Nanobody design against ribosomal protein uL29

The target was the bacterial large ribosomal subunit protein uL29.

Target sequence: MKKSQRKEIKEKTFEELQADGRNLRQELLHLRLQQASAQLEKSARLNTLRRDIARIETRLSQIRISKAAAPAQTAG

Starting nanobody, numbered sequentially along the chain: QVQLVESGGGSVQAGGSLRLSCAASGQFSLIRVFGWFRQAPGKEREGVAALKKSDGSTYYADSVKGRFTVSLDNAKNTVYLQMNSLKPEDTALYYCAARFSNLFGGLDSEYYSYWGQGTQVTVSA

Predicted structure:
Amino acid sequence: MKKSQRKEIKEKTFEELQADGRNLRQELLHLRLQQASAQLEKSARLNTLRRDIARIETRLSQIRISKAAAPAQTAG
Amino acid sequence: QVQLVESGGGSVQAGGSLRLSCAASGQFSLIRVFGWFRQAPGKEREGVAALKKSDGSTYYADSVKGRFTVSLDNAKNTVYLQMNSLKPEDTALYYCAARFSNLFGGLDSEYYSYWGQGTQVTVSA
């Protein structure tokens, strides 16, 4: 993951990250459907999409935990 | 089912201009960012320009700033690349690309999911 990408995720609001996550999940679903119809061969992009979705979910979880002030045990 | 088809490539002398078009079809309403990329023989593909559909924001590689302009015709679902003051080093196969998210924006090709087949631009000295 590039340094600029880590910074972008850290600086976005919870709501912005939720919207980005929805858009990435939509892209992942659409790309899988297009690939299944033999229209696209982008398996590396699928992995990148999955990874970016996971990064967003991790950040959303961190924000929820920090607001609850009970982080430690679930750090991953 | 997003498909991108580039057109407008060709041969031109240095100092000349060309306008590339990229027509989007299928579920193009899901596209949030269009990008233009290019690849010269023996070189890596590089980002040239990008346009964010929501607010019209544009991004350019330093090598093309002031010479190239990306624009969008929403009614035609077509993105354009106006290339002015062309130089021999602009010779490349030019690709249109698209993605559904603004996250990790900019000109990094690994974040674009949908690609056209490319259109050749050749600039003679």
């Amino acid at each position: 993951m590039k340094k600029s990408q880590r910074k972008e995720i850290k600086e976005k609001t919870f709501e912005e990250l939720q919207a980005d996550g929805r858009n990435l999940r939509q892209e992942l679903l659409h790309l899988r459907l297009q690939q299944a119809s033999a229209q696209l061969e982008k398996s590396a992009r699928l992995n990148t999409l999955r990874r970016d979705i996971a990064r967003i979910e991790t950040r959303l979880s961190q924000i929820r935990i920090s607001k609850a002030a009970a982080p430690a045990q679930t750090a991953g | 089912q997003v498909q991108l088809v580039e057109s407008g490539g060709g041969s031109v002398q240095a100092g000349g201009s060309l306008r590339l078009s990229c027509a989007a079809s299928g579920q193009f309403s899901l596209i949030r960012v269009f990008g233009w990329f290019r690849q010269a023989p023996g070189k890596e593909r590089e980002g040239v320009a990008a346009l964010k559909k929501s607010d019209g924001s544009t991004y350019y590689a330093d090598s093309v700033k002031g010479r190239f302009t990306v624009s969008l015709d929403n009614a035609k679902n077509t993105v354009y690349l106006q290339m002015n003051s062309l130089k021999p080093e602009d010779t490349a196969l030019y690709y249109c690309a698209a993605r559904f998210s603004n996250l990790f924006g900019g000109l990094d090709s690994e974040y674009y999911s949908y690609w056209g087949q490319g259109t050749q631009v050749t600039v003679s000295a």

All structures and binding outcomes described here were computed, not measured.

Step 1 made R99K/Y111Q in the binder's CDR3, and predicted affinity increased. Position 99 only grazed target E27 with either side chain. Y111 had hydrogen-bonded to target Q5 and rested against T48; glutamine gave up both but kept the backbone hydrogen bond to target R45. Elsewhere, binder S101 gained a hydrogen bond to target D20, and binder E110 a backbone bond to R45. The loop may have settled better, though neither change can be credited alone. This became the current lead.

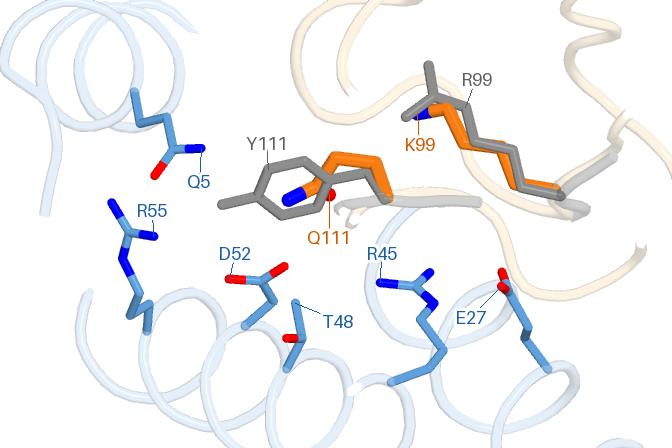
Y111Q and R99K near target Q5, E27, R45 and T48, with old side chains in gray, new ones in orange and target residues in blue. The close-ups each come from a single predicted structure, whose polar contacts are dashed; only those that persist from model to model count as bonds in the text.

Step 2, S101Y/F104G/S113G in CDR3, gave a far poorer predicted binder that could not be placed reliably on the target. S101 had contacted target D20 and L24, F104 had lain against Q5, I9, D52 and R55, and S113 had hydrogen-bonded to E27 and R45. Crowding at 101, loss of the ring at 104 and loss of the hydroxyl at 113 were all plausible causes. The changes were dropped.

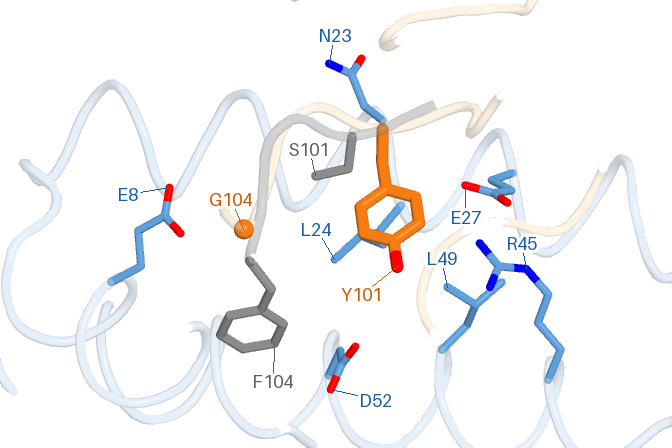
S101Y and F104G with target E8, L24, E27 and D52.

Step 3 tried G105N in CDR3 and left predicted affinity about the same. Asparagine, like glycine, only brushed target E8, so the loop seemed to have room for a small polar side chain but little use for it. The current lead was kept.

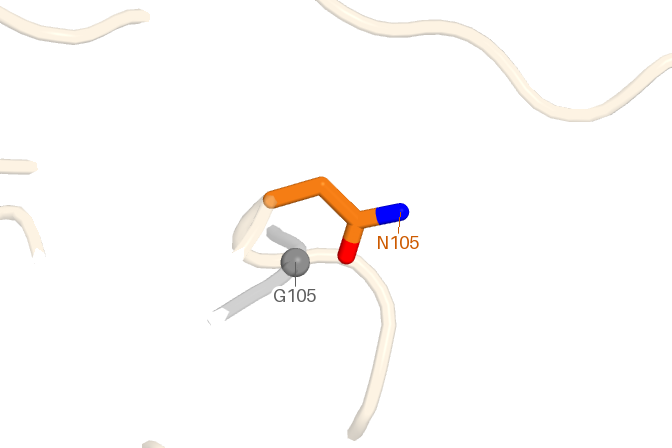
G105N, with no target residue near enough to draw.

With G105I/Y112I in step 4, predicted affinity decreased sharply and no dependable binding mode emerged. These CDR3 residues had been only marginally in contact with target E8 and R45, respectively, so lost contacts explained little. Branched isoleucine at either position may have distorted the loop. The pair was discarded.

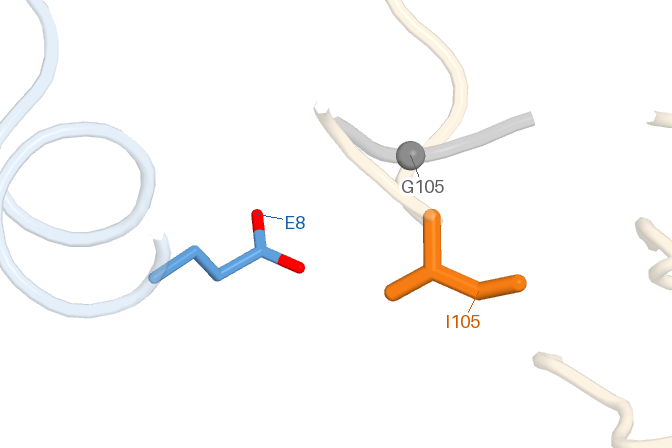
G105I beside target E8.

Step 5 tested F104R alone, and the result was a much poorer predicted binder with no reliable pose. The CDR3 phenylalanine had sat against target Q5, I9, D52 and R55, with its backbone bonded to E8. Although acidic residues were nearby, a flexible, charged arginine probably could not replace a flat ring against I9 and the nonpolar stems of its neighbours. F104 stayed.

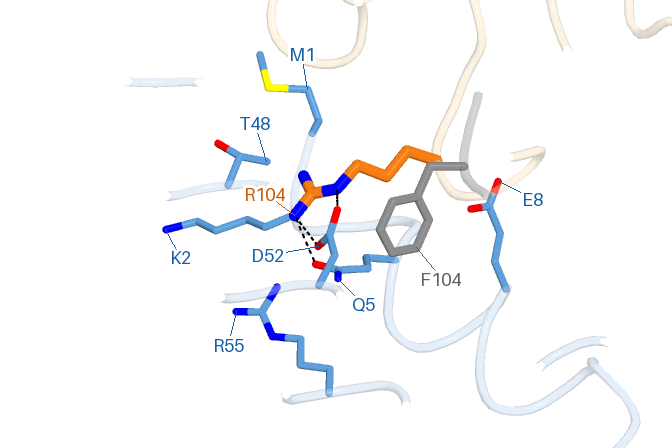
F104R among target Q5, E8, D52 and R55.

In step 6, F100Y in CDR3 made little difference to predicted affinity. Tyrosine kept the ring's contacts with target Q26, E27 and H30 and the backbone bond to E27, and added a hydrogen bond to H30. That bond may only have repaid the cost of taking the hydroxyl out of water. The current lead retained phenylalanine.

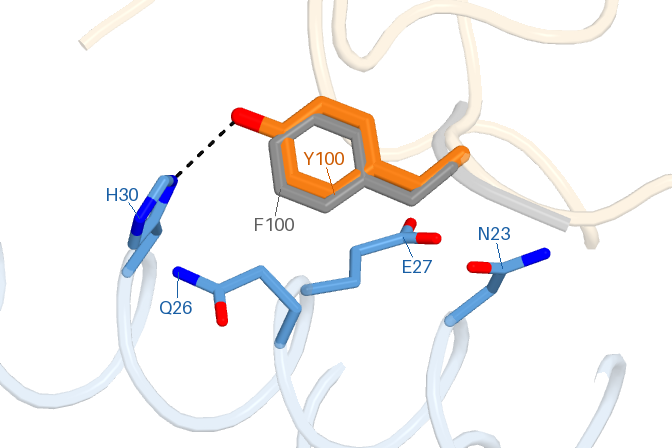
F100Y against target Q26, E27 and H30.

Step 7, Q27H in CDR1, produced a better predicted binder. Glutamine had hydrogen-bonded to target H30, whereas histidine laid its ring against it. The binder's N-terminus also engaged: Q1 contacted target Q34 and hydrogen-bonded to S37, and V2 made a backbone bond to Q34. Hydrogen bonds from binder R32 to target N23 and from binder S101 to target D20 were lost. Ring contact and a better seated N-terminus apparently outweighed them, and H27 was carried forward.

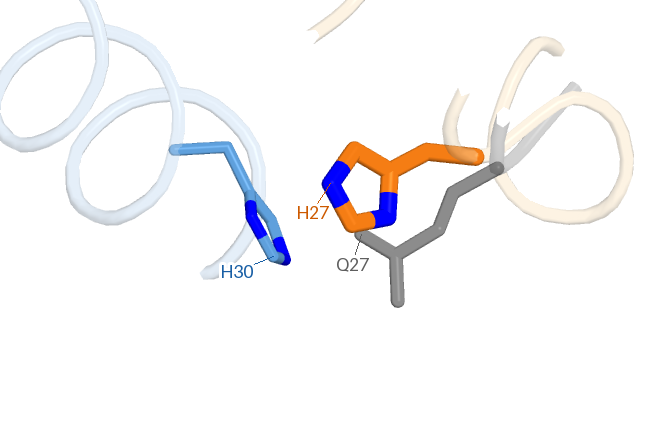
Q27H next to target H30.

Step 8 introduced L103F in CDR3, and predicted affinity fell steeply. Leucine had fitted against target K12, D20 and I56. Phenylalanine left K12 and reached E8, I9 and L24, while binder Q1 and V2 lost their hold on target Q34 and S37. The larger ring may have shifted the whole nanobody, trading distant contacts for local ones. Leucine was kept.

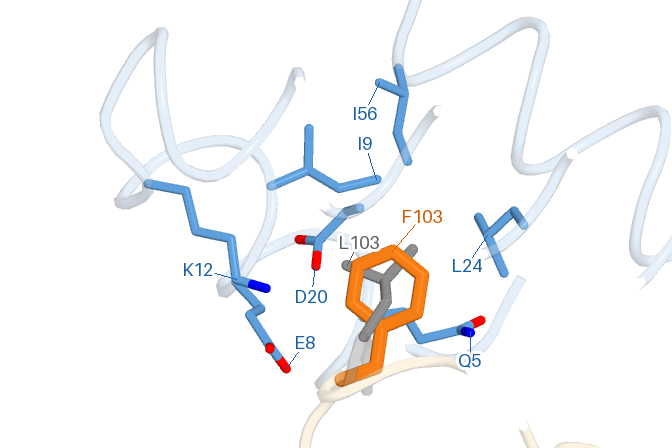
L103F among target E8, I9, K12, D20, L24 and I56.

Step 9 combined H27Q in CDR1 with F100W/Q111R in CDR3 and gave a poorer predicted binder. Q27 hardly reached target H30, and the N-terminal contacts with target Q34 and S37 disappeared, consistent with undoing step 7. W100 made the same contacts as phenylalanine. R111 gained contact with target T48 and a salt bridge to D52, but also came near the positively charged R55. The separate effects were unresolved, and none of the changes was kept.

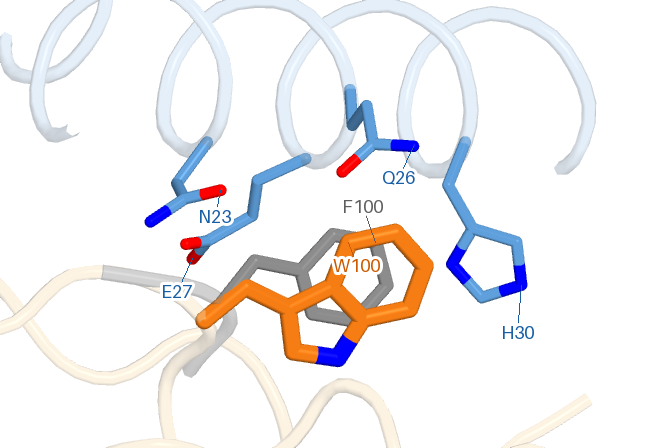
F100W with target Q26, E27 and H30.

Predicted affinity decreased with step 10, K99R/N102D in CDR3. R99 remained peripheral, skimming target E27 and R45. N102 had made only slight contact with target E8, K12 and D20; aspartate formed a salt bridge with K12 but sat close to the acidic D20. Repulsion may have cancelled the attraction, or the return to arginine may have cost something. The current lead was unchanged.

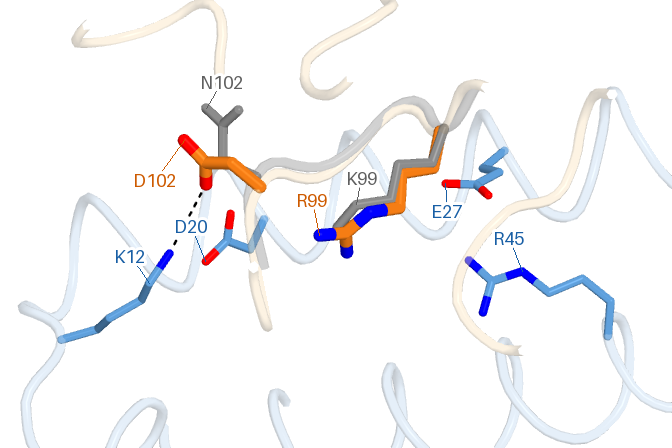
N102D and K99R with target K12, D20, E27 and R45.

Step 11 made H27S/R32Y in CDR1 and E110Y in CDR3, yielding a far poorer predicted binder whose position on the target was uncertain. H27 had rested on target H30, R32 had lain against N23, and E110 had bonded to R45 through its backbone. Serine removed the ring favoured in step 7, but either new tyrosine could also have interfered. The set was dropped.

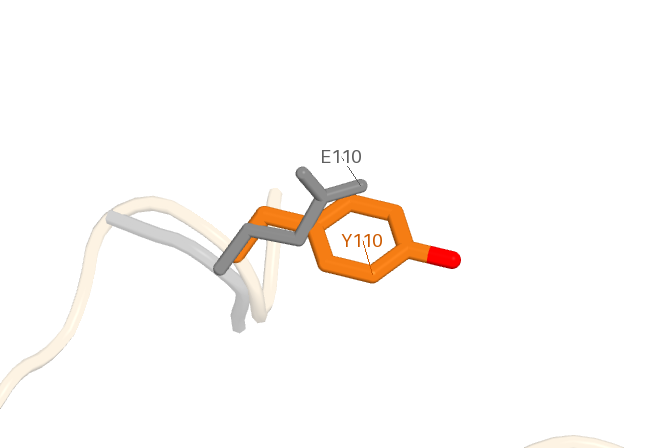
E110Y, with no target residue close enough to show.

Step 12 was F28Y in CDR1, and predicted affinity increased. Neither ring made lasting contact with the target. Binder S101 regained its hydrogen bond to target D20, while binder R32 eased away from target N23 and binder F104 from target D52. These shifts did not clearly explain the gain, which may have come through the shape of CDR1. Y28 joined the current lead.

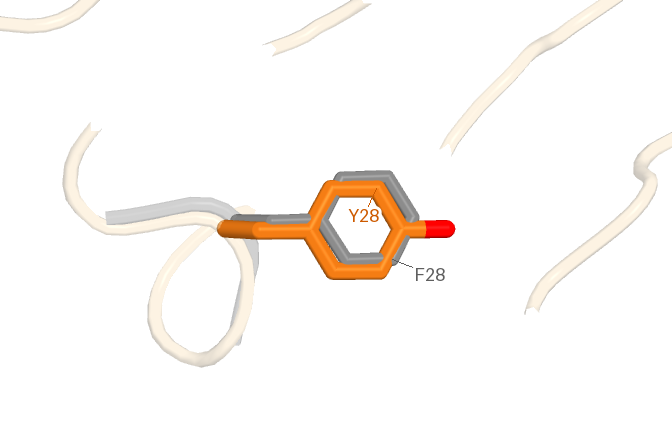
F28Y, with no target residue within drawing range.

Step 13, F104L/E110L/Y114P in CDR3, caused a large decrease in predicted affinity and left no trustworthy pose. F104 had covered target Q5 and I9, and E110 had made its backbone bond to R45. Y114 had lain along target E27, L31 and Q34, hydrogen-bonding to the backbone of E27 and L31. Removing both aromatic rings, and constraining the loop with proline, plausibly undid the fit. Nothing was carried forward.

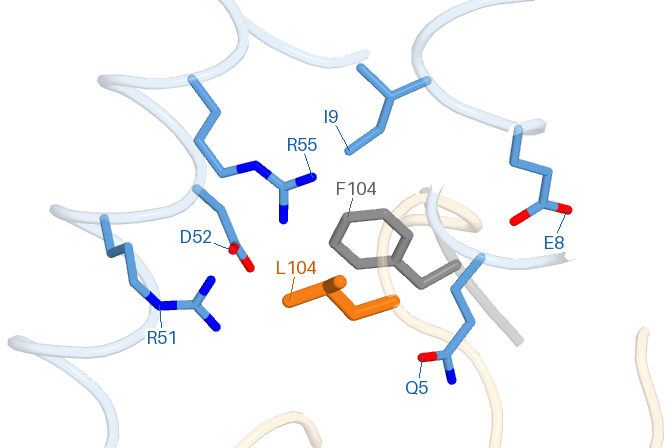
F104L near target Q5, E8, I9 and D52.

In step 14, R32K in CDR1 with G105N/G106L in CDR3 made a better predicted binder. Lysine, like arginine, only grazed target N23, and neither N105 nor L106 held a steady target contact. Binder L103 moved from target I56 to L24, and binder S101 lost its bond to target D20. Replacing the glycines may have stiffened CDR3, but G105N alone had been neutral earlier and the contacts did not identify a cause. All three changes entered the current lead.

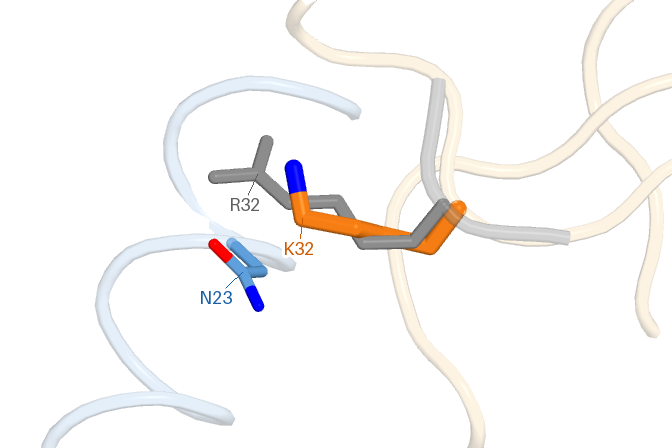
R32K beside target N23.

Step 15 tried K99L/Y112L in CDR3; predicted affinity dropped greatly, and the complex could not be modelled with confidence. K99 and Y112 had only skirted target E27 and R45, respectively. As step 4 had also replaced Y112 with an aliphatic residue, the tyrosine may support the loop, although it was never changed alone. Both residues stayed as they were.

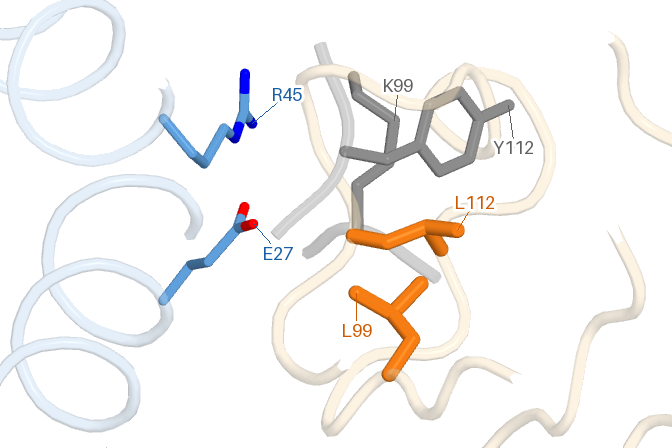
Y112L and K99L with target E27 and R45.

Step 16, E110G in CDR3, left predicted affinity essentially unchanged. Glycine preserved the backbone hydrogen bond to target R45, suggesting that the glutamate side chain contributed little. The current lead kept E110.

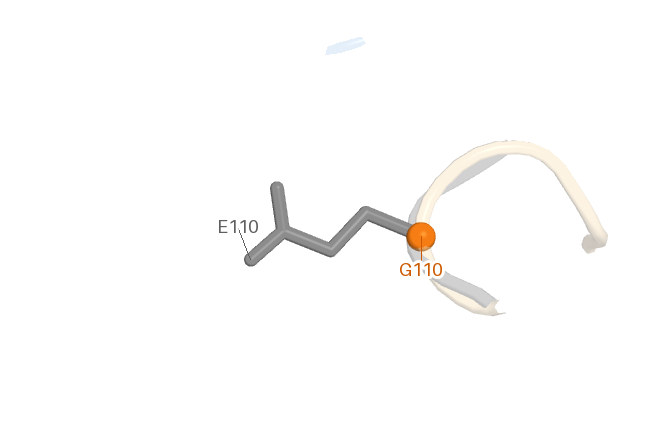
E110G, with no target residue near enough to appear.

L30V in CDR1, step 17, gave a poorer predicted binder. Leucine had lightly touched target Q26 and H30, and the shorter valine reached only Q26. So small a loss hardly explained the result; valine's branching near the backbone may also have disturbed CDR1. Leucine was retained.

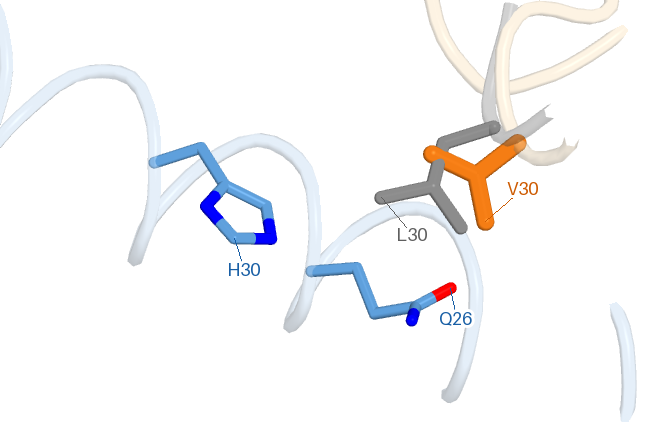
L30V near target Q26 and H30.

Step 18 made S101G in CDR3, and predicted affinity decreased markedly. Serine had nestled against target L24. Glycine lost that contact, as did binder L103, although new backbone bonds formed from G101 to target E27 and from binder N102 to target D20. The loop probably became more flexible and rearranged at the expense of its fit around L24. Serine stayed.

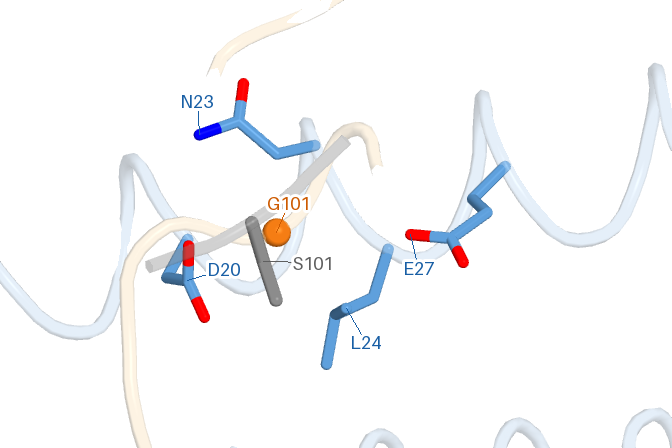
S101G with target D20, L24 and E27.

Step 19 joined H27F/L30P in CDR1 to F104V in CDR3, and the design was a much poorer predicted binder without a credible pose. Phenylalanine could not supply the side-chain hydrogen bond that H27 was by then making to target H30. Proline may have bent CDR1 near target Q26, and valine offered less surface than F104 for target Q5 and I9. Any of these could have contributed, and all were dropped.

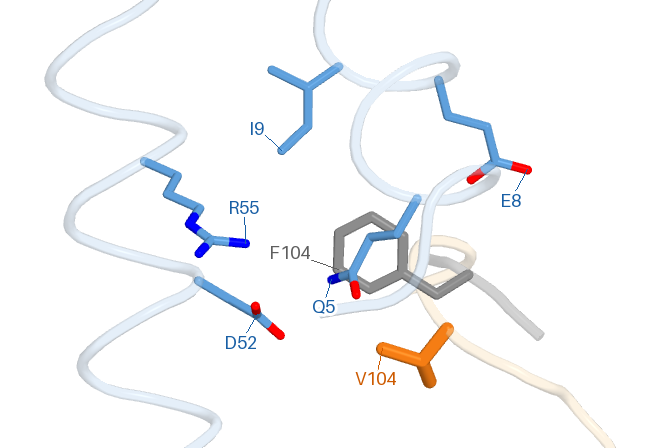
F104V among target Q5, E8, I9 and D52.

The best design overall was the lead from step 14, carrying Q27H/F28Y/R32K/R99K/G105N/G106L/Y111Q. It was a far better predicted binder than the start, with a confidently modelled interface.

Final sequence: QVQLVESGGGSVQAGGSLRLSCAASGHYSLIKVFGWFRQAPGKEREGVAALKKSDGSTYYADSVKGRFTVSLDNAKNTVYLQMNSLKPEDTALYYCAAKFSNLFNLLDSEQYSYWGQGTQVTVSA

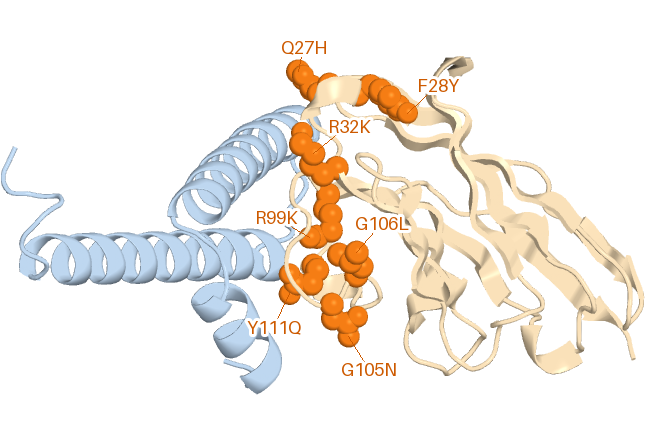
The whole final complex, with the target in pale blue, the binder in pale orange and side chains that differ from the start as orange spheres.

The predictions favoured a CDR3 fitted closely to the target's helices. Binder F100 covered target Q26, E27 and H30, where tyrosine did about as well. Small S101 and aliphatic L103 met target L24, with L103 also against K12 and D20. F104 lay on target Q5 and I9, and every design that replaced it lost a reliable pose. Binder Y114 ran along target E27, H30, L31 and Q34. Polar support came from binder S113 bonding to target E27 and R45, from binder D108 pairing with target K2, and from the backbones of binder 110 and 111 bonding to R45.

Outside CDR3, the predictions favoured histidine at binder 27 against target H30, along with N-terminal contacts to target Q34 and S37, and preferred tyrosine at 28 and leucine at 30. They disfavoured glycine at 101, phenylalanine at 103 and arginine at 104. Less certainly, since other changes came with them, they argued against replacing Y112 or Y114 and against adding a charge where the target presents both signs, as at K12 and D20 or D52 and R55. Extra contacts alone did not ensure higher predicted affinity.